Side-chain changes in a minibinder against a Tox-REase-5 domain-containing protein

The target was a Tox-REase-5 domain-containing protein from Pseudomonadota.

Target sequence: MKEYRRGMSLLALDYQSAITGLEWREEEGNKKSRIMPEWEYFQGPGNPPVTFDGWLPKLCLFLEAKARYDFLFKKGTGKPELNKWAESSEKSLIDQARRQNKVCDSNQPAKCCWVWMTPKGYRYFQNELMDNFPHLLCIYVPLLD

Starting binder sequence: MTEEERKERRKRYKAAIAKSISNLLKSASSSSSSISSKDKKVLKTAAKALKNGEEISEDMVLSLLSALVILVMERRR

Computed backbone of the complex, before any changes:
Amino acid sequence: MKEYRRGMSLLALDYQSAITGLEWREEEGNKKSRIMPEWEYFQGPGNPPVTFDGWLPKLCLFLEAKARYDFLFKKGTGKPELNKWAESSEKSLIDQARRQNKVCDSNQPAKCCWVWMTPKGYRYFQNELMDNFPHLLCIYVPLLD
Amino acid sequence: MTEEERKERRKRYKAAIAKSISNLLKSASSSSSSISSKDKKVLKTAAKALKNGEEISEDMVLSLLSALVILVMERRR
């Protein structure tokens, strides 16, 4: 387990902490620097490590918390539709899913669960991730605050 | 934000998350009987704690999350 300096919003940090059970803290002497413990999987020399937000050993399950992703989508109540400017964010999320799925595939029966706080990201990505990445799961856990 | 304020937010978030997962498990239970007896006990304990305004532990949140993930994995098969 390693600690990371994160520039996430306070809401995203608190959601991740509540889902994973890992506490974040402010760095001493820098109130705007926040330290979040996360899990790192080392892939050997020459490969960047893959990170996961949490780990549940009893289920052999990695966790990934996705707090606020609905801003990527056009307003409306129908089928979620990405804003045109969000295509790079979508690509980044799919690349993350691919890397995490590969780690799980190499370490069966490991799986990784993406826990979505808001509904459009969940609805949009659940089918794509489930179809393309057999070791990934999506669940929707709203923050009723 | 003070340390006390952060602790209160995390307490609220754990309660909100526990409520959300409990609702999902209850909905799945009414349409299916695939939830284990151990996980049904976890759900009952959490429901009681939420009703009584009791603090929700990190272990309770993780137990509820584990129950939900097991259900989702079984549905995917």

Every structure and binding outcome described here was predicted by computation, not measured.

The first mutant changed arginine 10 to phenylalanine in the binder's first helix, where the arginine lay against target Glu23. The predicted binding outlook was strongly negative, and the starting sequence remained the working design. No reliable bound arrangement emerged, so there were no new contacts to explain the loss.

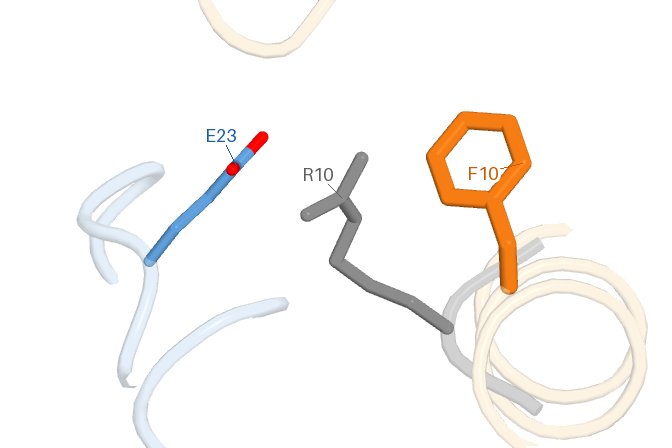
Arginine 10 (gray) to phenylalanine (orange), overlaid on the earlier pose, with target Glu23 in blue. The close-ups each come from a single predicted structure, whose polar contacts are dashed; some don't hold up in repeat predictions, and the text doesn't count them.

Methionine 1 to lysine altered the binder's N-terminal residue, which grazed target Leu10 and Glu26. Against the working design, predicted binding was about equivalent, and the mutation was dropped. The lysine found no lasting partner, and new polar links from binder Arg10 to target Asp14 and Trp24 brought no evident benefit.

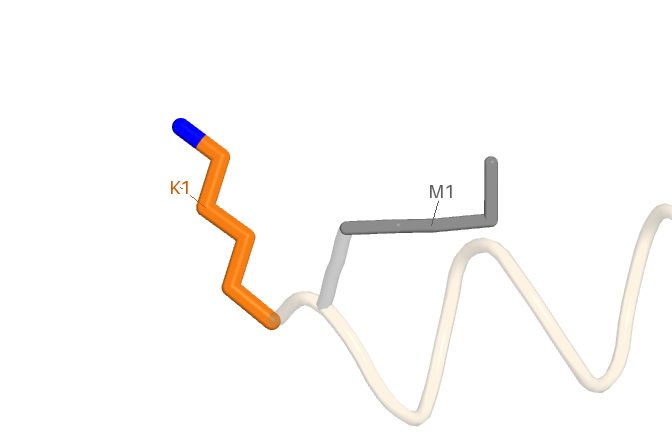
Methionine 1 to lysine, with the old binder overlaid on the new pose and no target residue near enough to draw.

Alanine 16 to glutamine and asparagine 23 to arginine came together in the first helix. The alanine rested on target Leu143 and Leu144, while the asparagine had no regular partner. This mutant was predicted to be a stronger binder and became the working design. Gln16 kept both leucine contacts and hydrogen-bonded to target Asp145, Arg23 reached target Leu144, and binder Arg10 gained hydrogen bonds to target Ser17. A fuller grip on the target's C-terminal loop may have helped, though neither mutation could be credited alone.

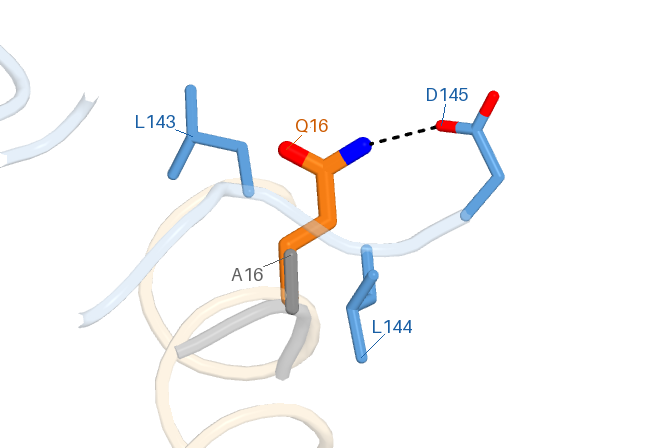
Alanine 16 to glutamine, with target Leu143, Leu144 and Asp145.

Lysine 19 to phenylalanine replaced a first-helix residue that touched target Leu144 and hydrogen-bonded to the Asp145 backbone. The modelled interaction lost strength against the working design, so lysine stayed. The ring still met Leu144 but could not supply the hydrogen bond, a plausible cause of the decline. Binder Arg10 also lost its bonds to target Ser17.

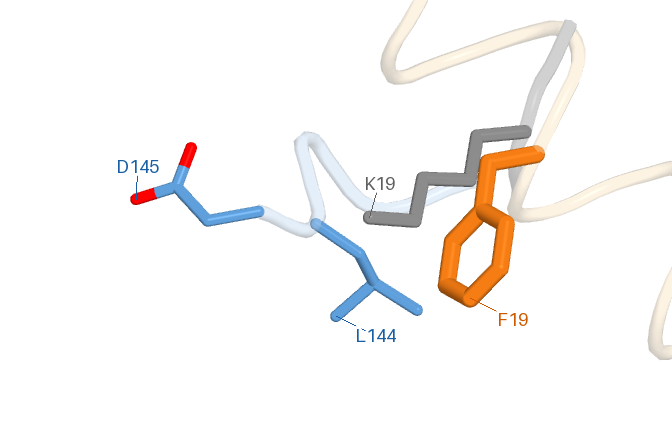
Lysine 19 to phenylalanine, with target Leu144 and Asp145.

Isoleucine 17 to valine shortened a first-helix side chain set among target Tyr15, Ala18, Ile19 and Leu143. The computed binding outlook was positive, and the mutation was carried forward. Valine kept all but the Leu143 contact, while binder Arg9 settled against target Asp14 and binder Glu58 against target Gly21. Binder Arg10 left target Ser17. The smaller hydrophobic group perhaps let the helices seat more comfortably.

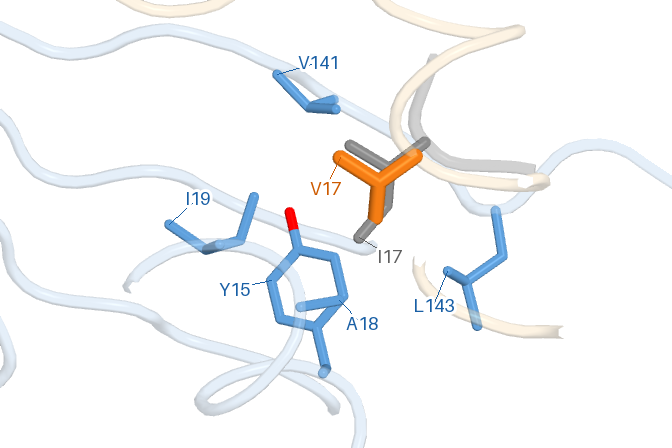
Isoleucine 17 to valine, with target Tyr15, Ala18, Ile19, Val141 and Leu143.

Methionine 73 to valine lay in the third helix, where the methionine touched target Lys111 and Leu137. Beside the working design, expected binding was much the same, and methionine was retained. Valine reached only Leu137, suggesting that the Lys111 contact contributed little.

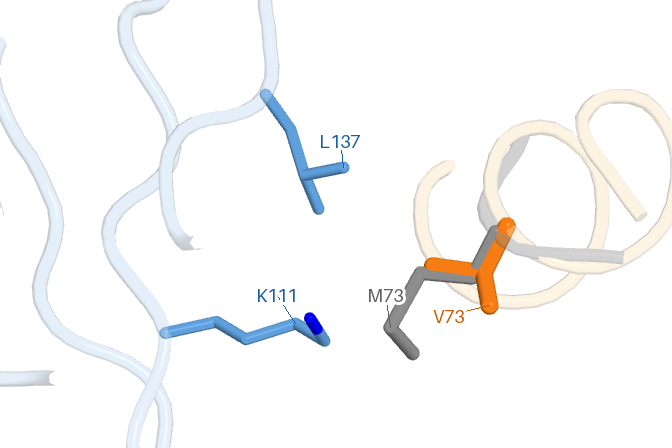
Methionine 73 to valine, with target Lys111 and Leu137.

The next mutant combined arginine 9 to glutamate in the first helix with valine 61 to isoleucine in the third. The arginine touched target Leu10 and formed a salt bridge with Asp14, while the valine only brushed target Ala18. The mutant was predicted to be a far weaker binder and was discarded. Glu9 put a negative charge beside target Asp14, Ile61 remained marginal, and binder Met1 lost its hold on target Leu10 and Glu26. Repulsion was the likelier cause, although the mutations were not separated.

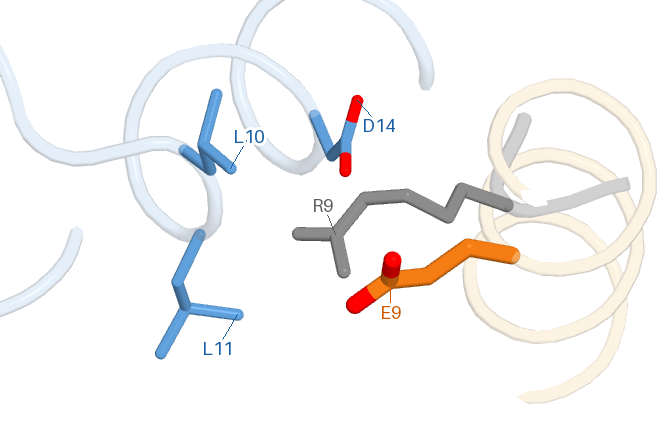
Arginine 9 to glutamate, with target Leu10, Leu11 and Asp14.

Leucine 65 to tryptophan enlarged a third-helix residue resting on Leu63 in a target strand. The computed interaction lost strength against the working design, and leucine was kept. Tryptophan spread across target Ile19, Leu56, Leu61, Leu63, Val115 and Ile139, but neighboring contacts were rearranged: binder Val69 left target Leu59, and binder Glu58 left target Gly21. The bulky ring may have gained its contacts at the expense of the helix's overall fit.

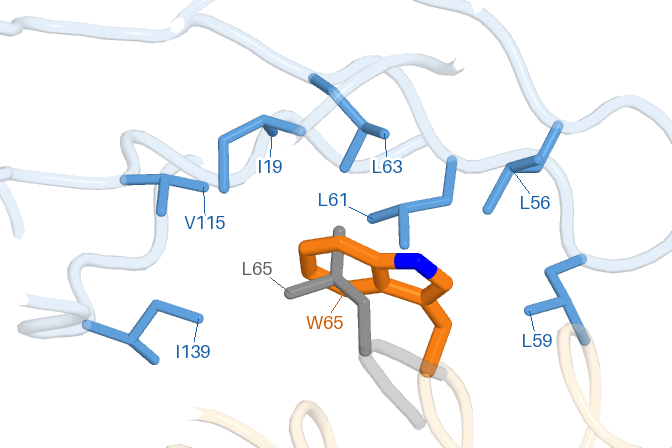
Leucine 65 to tryptophan, with target Ile19, Leu56, Leu59, Leu61, Leu63, Val115 and Ile139.

Isoleucine 21 to valine trimmed a first-helix residue that met target Val141. The predicted binding outlook was neutral, and the working design stood. Valine preserved that contact while others shifted around it, so either branched side chain appeared sufficient.

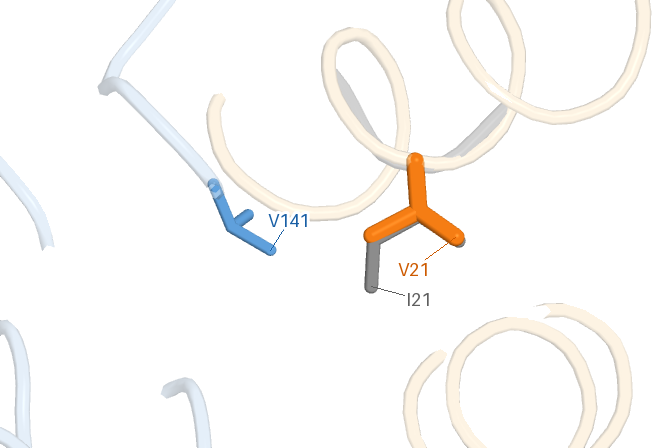
Isoleucine 21 to valine, with target Val141.

Arginine 9 to histidine revisited the residue that lay on target Leu10 and paired with Asp14. Compared with the working design, predicted binding was weaker, and arginine stayed. Histidine, shorter and mostly uncharged, scarcely reached Asp14, and binder Met1 lost its hydrogen bond to target Glu26. A new salt bridge from binder Arg6 to Glu26 apparently could not make up for the one lost at Asp14.

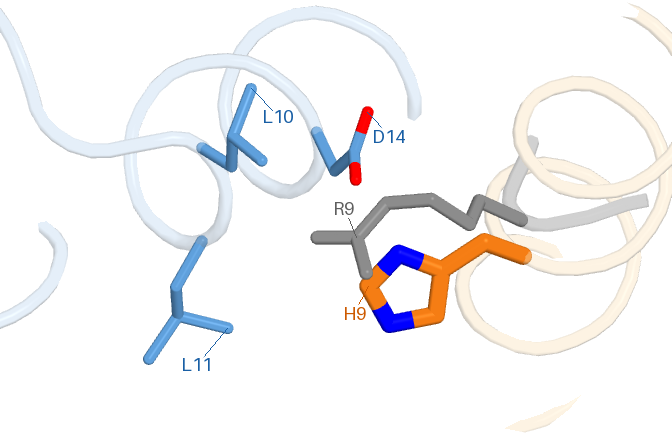
Arginine 9 to histidine, with target Leu10, Leu11 and Asp14.

Arginine 10 to phenylalanine was then tried in the current working design, where the arginine lay against target Glu23 and formed a salt bridge with it. This mutant was predicted to be a stronger binder and was adopted. The ring rested on target Ser17 and Glu23, while binder Arg6 and Lys7 both formed salt bridges with Glu23. Phenylalanine seemingly added packing while its neighbors took over the charge pairing. Since the same mutation had fared very poorly in the starting sequence, its value probably depended on the intervening changes at binder positions 16, 17 and 23.

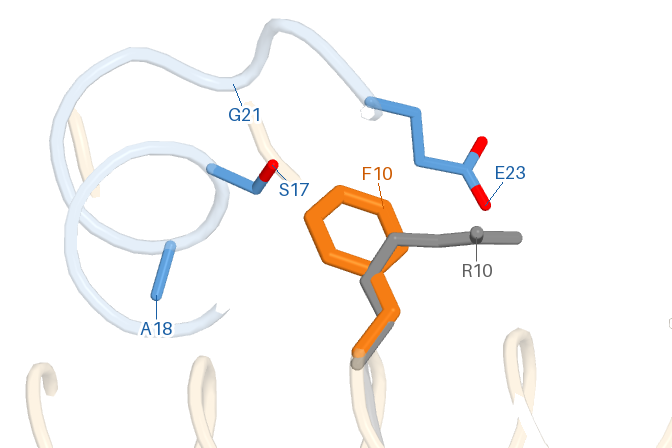
Arginine 10 to phenylalanine, with target Ser17, Ala18, Gly21 and Glu23.

Glutamate 58 to leucine removed a charge from the third helix, where the glutamate touched target Gly21. The modelled interaction lost strength, and the mutation was set aside. Leucine contacted both Gly21 and Glu23 of the target, but binder Arg6 lost its salt bridge to Glu23 and its hydrogen bond to Trp24, and binder Lys7 no longer lay against Glu23. Disturbing this polar network may have cost more than the new contact returned.

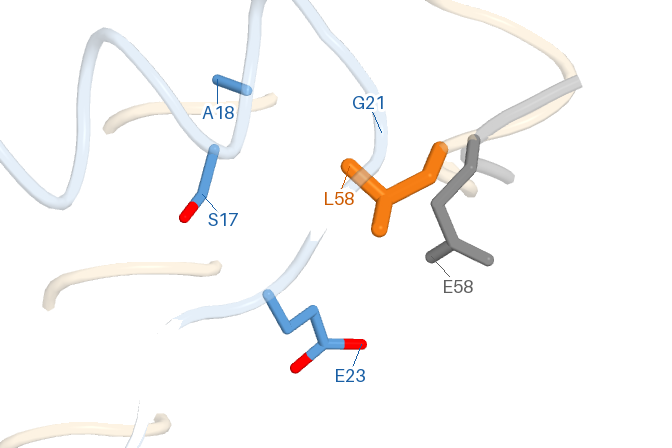
Glutamate 58 to leucine, with target Ser17, Ala18, Gly21 and Glu23.

Arginine 9 to glutamate was next paired with lysine 19 to arginine. The original residues held target Asp14 and the Leu144–Asp145 end of the target, respectively. The computed binding outlook was strongly negative, and neither mutation was kept. The mutant could not be placed reliably on the target. Repulsion from Asp14 would fit the earlier results at position 9, but the effect of Arg19 remained unresolved.

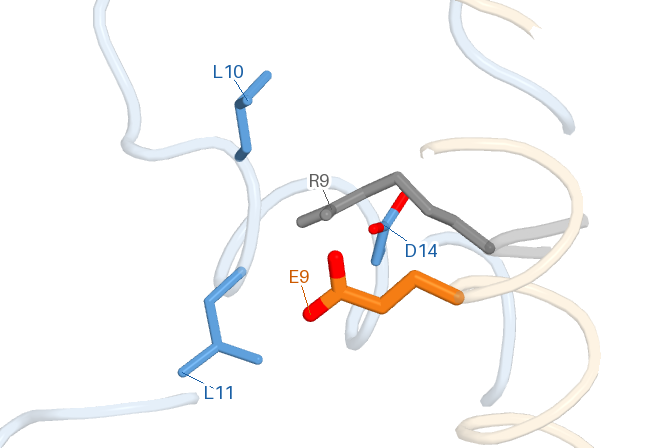
Arginine 9 to glutamate, with target Leu10, Leu11 and Asp14.

Glutamine 16 to tryptophan changed the first-helix residue lying against target Leu143 and Leu144. Relative to the working design, predicted binding was far weaker, and glutamine remained. No dependable complex was obtained. Both alanine and glutamine had been accommodated here, so the rigid indole was probably too large for the space beside the target's loop.

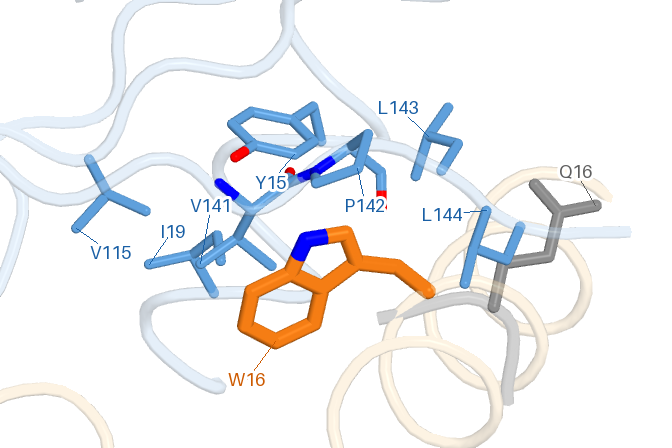
Glutamine 16 to tryptophan, overlaid on the earlier pose, with target Tyr15, Ile19, Val115 and Val141 through Leu144.

Isoleucine 70 to leucine altered the branching of a third-helix residue touching target Leu59. The mutant was predicted to be about as effective a binder as the working design and was not adopted. Leucine made the same contact, suggesting that this site accepted either aliphatic shape.

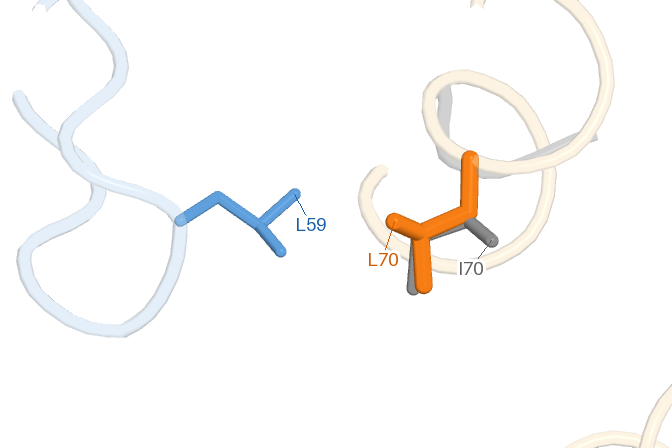
Isoleucine 70 to leucine, with target Leu59.

Tyrosine 13 to glutamine replaced a first-helix ring in contact with target Leu11, Asp14 and Leu143. The predicted interaction lost a great deal of strength, and tyrosine was retained. The mutant's placement on the target was uncertain. A flexible amide presumably could not replace the broad aromatic surface that spanned a target helix and the C-terminal loop.

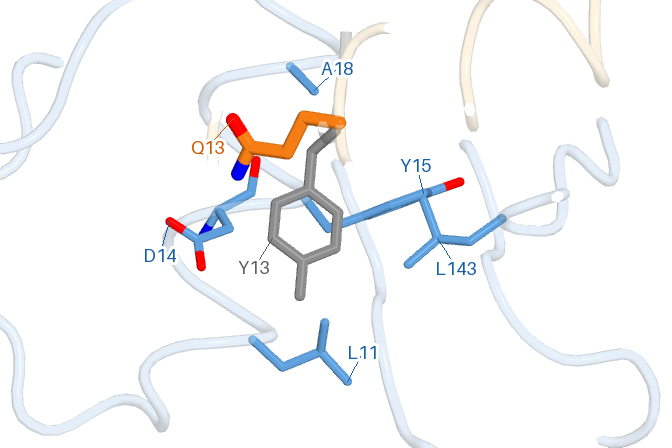
Tyrosine 13 to glutamine, overlaid on the earlier pose, with target Leu11, Asp14, Tyr15, Ala18 and Leu143.

Arginine 23 to asparagine restored the starting residue where the arginine leaned on target Leu144. The expected binding outlook was neutral, and the working design kept arginine. Asparagine hardly reached Leu144, so that contact seemed dispensable. This pointed to Gln16 as the likelier source of the earlier joint gain, although the surrounding sequence had since changed.

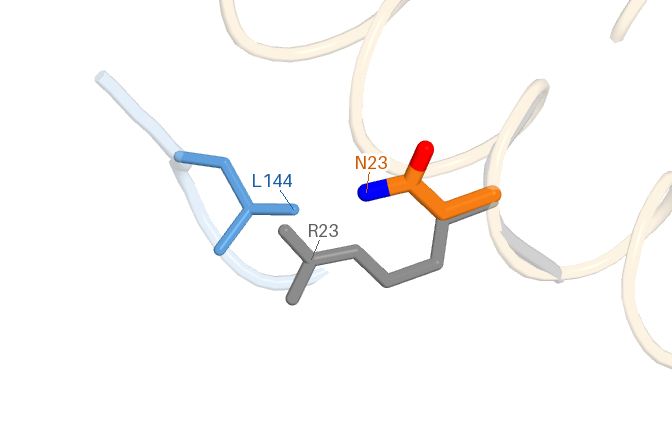
Arginine 23 to asparagine, with target Leu144.

Arginine 6 to tyrosine in the first helix accompanied leucine 68 to phenylalanine in the third. The arginine paired with target Glu23, hydrogen-bonded to the Trp24 backbone and lay along Trp24 and Arg25, while the leucine skimmed target Ile139 and Val141. Against the working design, computed binding was far weaker, and both mutations were rejected. Tyr6 kept only the packing on Trp24, Phe68 met Ile139, and the binder shifted, losing contacts at its Met1 and Lys7. Lost polar anchoring, added bulk or both could have been responsible.

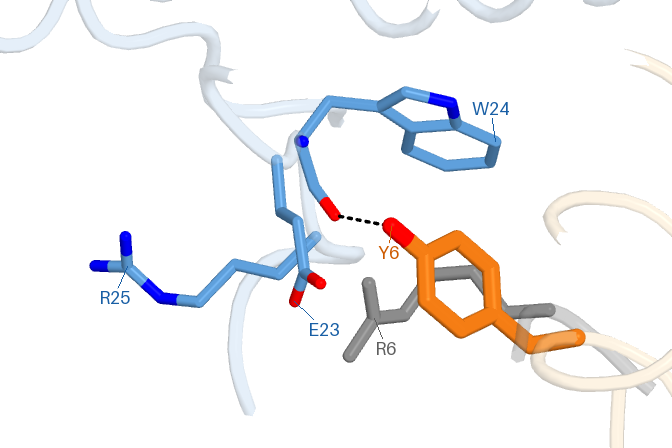
Arginine 6 to tyrosine, with target Glu23, Trp24 and Arg25.

Serine 20 to lysine lengthened a first-helix residue that hydrogen-bonded to the backbone of target Pro142 and touched Pro142 and Leu144. The mutant was predicted to be a far weaker binder, and serine stayed. No trustworthy bound arrangement was found. A long, charged chain probably could not fit where the small hydroxyl had approached the target backbone.

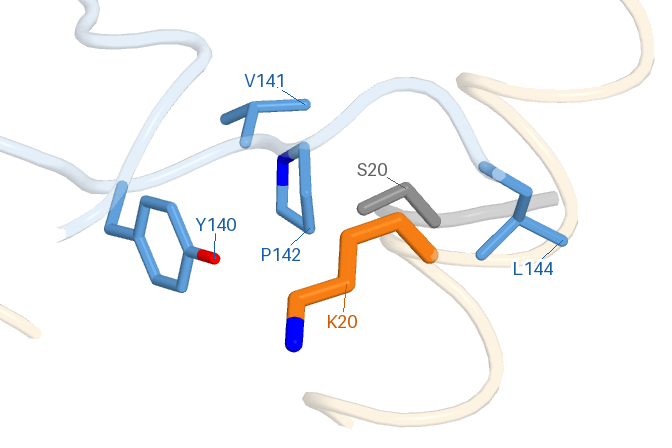
Serine 20 to lysine, with target Tyr140, Val141, Pro142 and Leu144.

The best design overall carried arginine 10 to phenylalanine, alanine 16 to glutamine, isoleucine 17 to valine and asparagine 23 to arginine. Its interface was modelled with confidence, and its predicted binding was far better than that of the starting sequence.

Final binder sequence: MTEEERKERFKRYKAQVAKSISRLLKSASSSSSSISSKDKKVLKTAAKALKNGEEISEDMVLSLLSALVILVMERRR

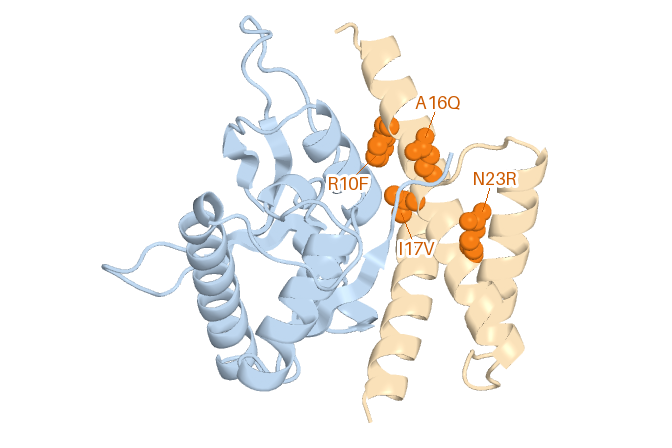
The final complex, with the target in pale blue, the binder in pale orange and the side chains that differ from the start as orange spheres.

The predictions favored a binder whose first helix combined charge pairing with closely fitted packing. Arg9 supplied a positive charge for target Asp14, and Tyr13 laid an aromatic ring between target Leu11 and Leu143. Valine was preferred to isoleucine at position 17, facing target Tyr15 and Ile19. Along the target's C-terminal loop, the favored binder residues were a moderately sized Gln16, a hydrogen-bonding Lys19 and a small Ser20. Phe10 helped only in the later sequence, where binder Arg6 and Lys7 took up the pairing with target Glu23.

On the third helix, the predictions favored medium-sized aliphatic residues against the hydrophobic surface around target Leu59, Leu63 and Leu137, with some latitude at binder positions 70 and 73. They disfavored tryptophan at binder positions 16 and 65, lysine at 20, glutamine at 13, loss of the positive charge at 9, and hydrophobic replacements at 19 and 58. Extra contacts brought no predicted advantage when they unsettled neighboring salt bridges or packing.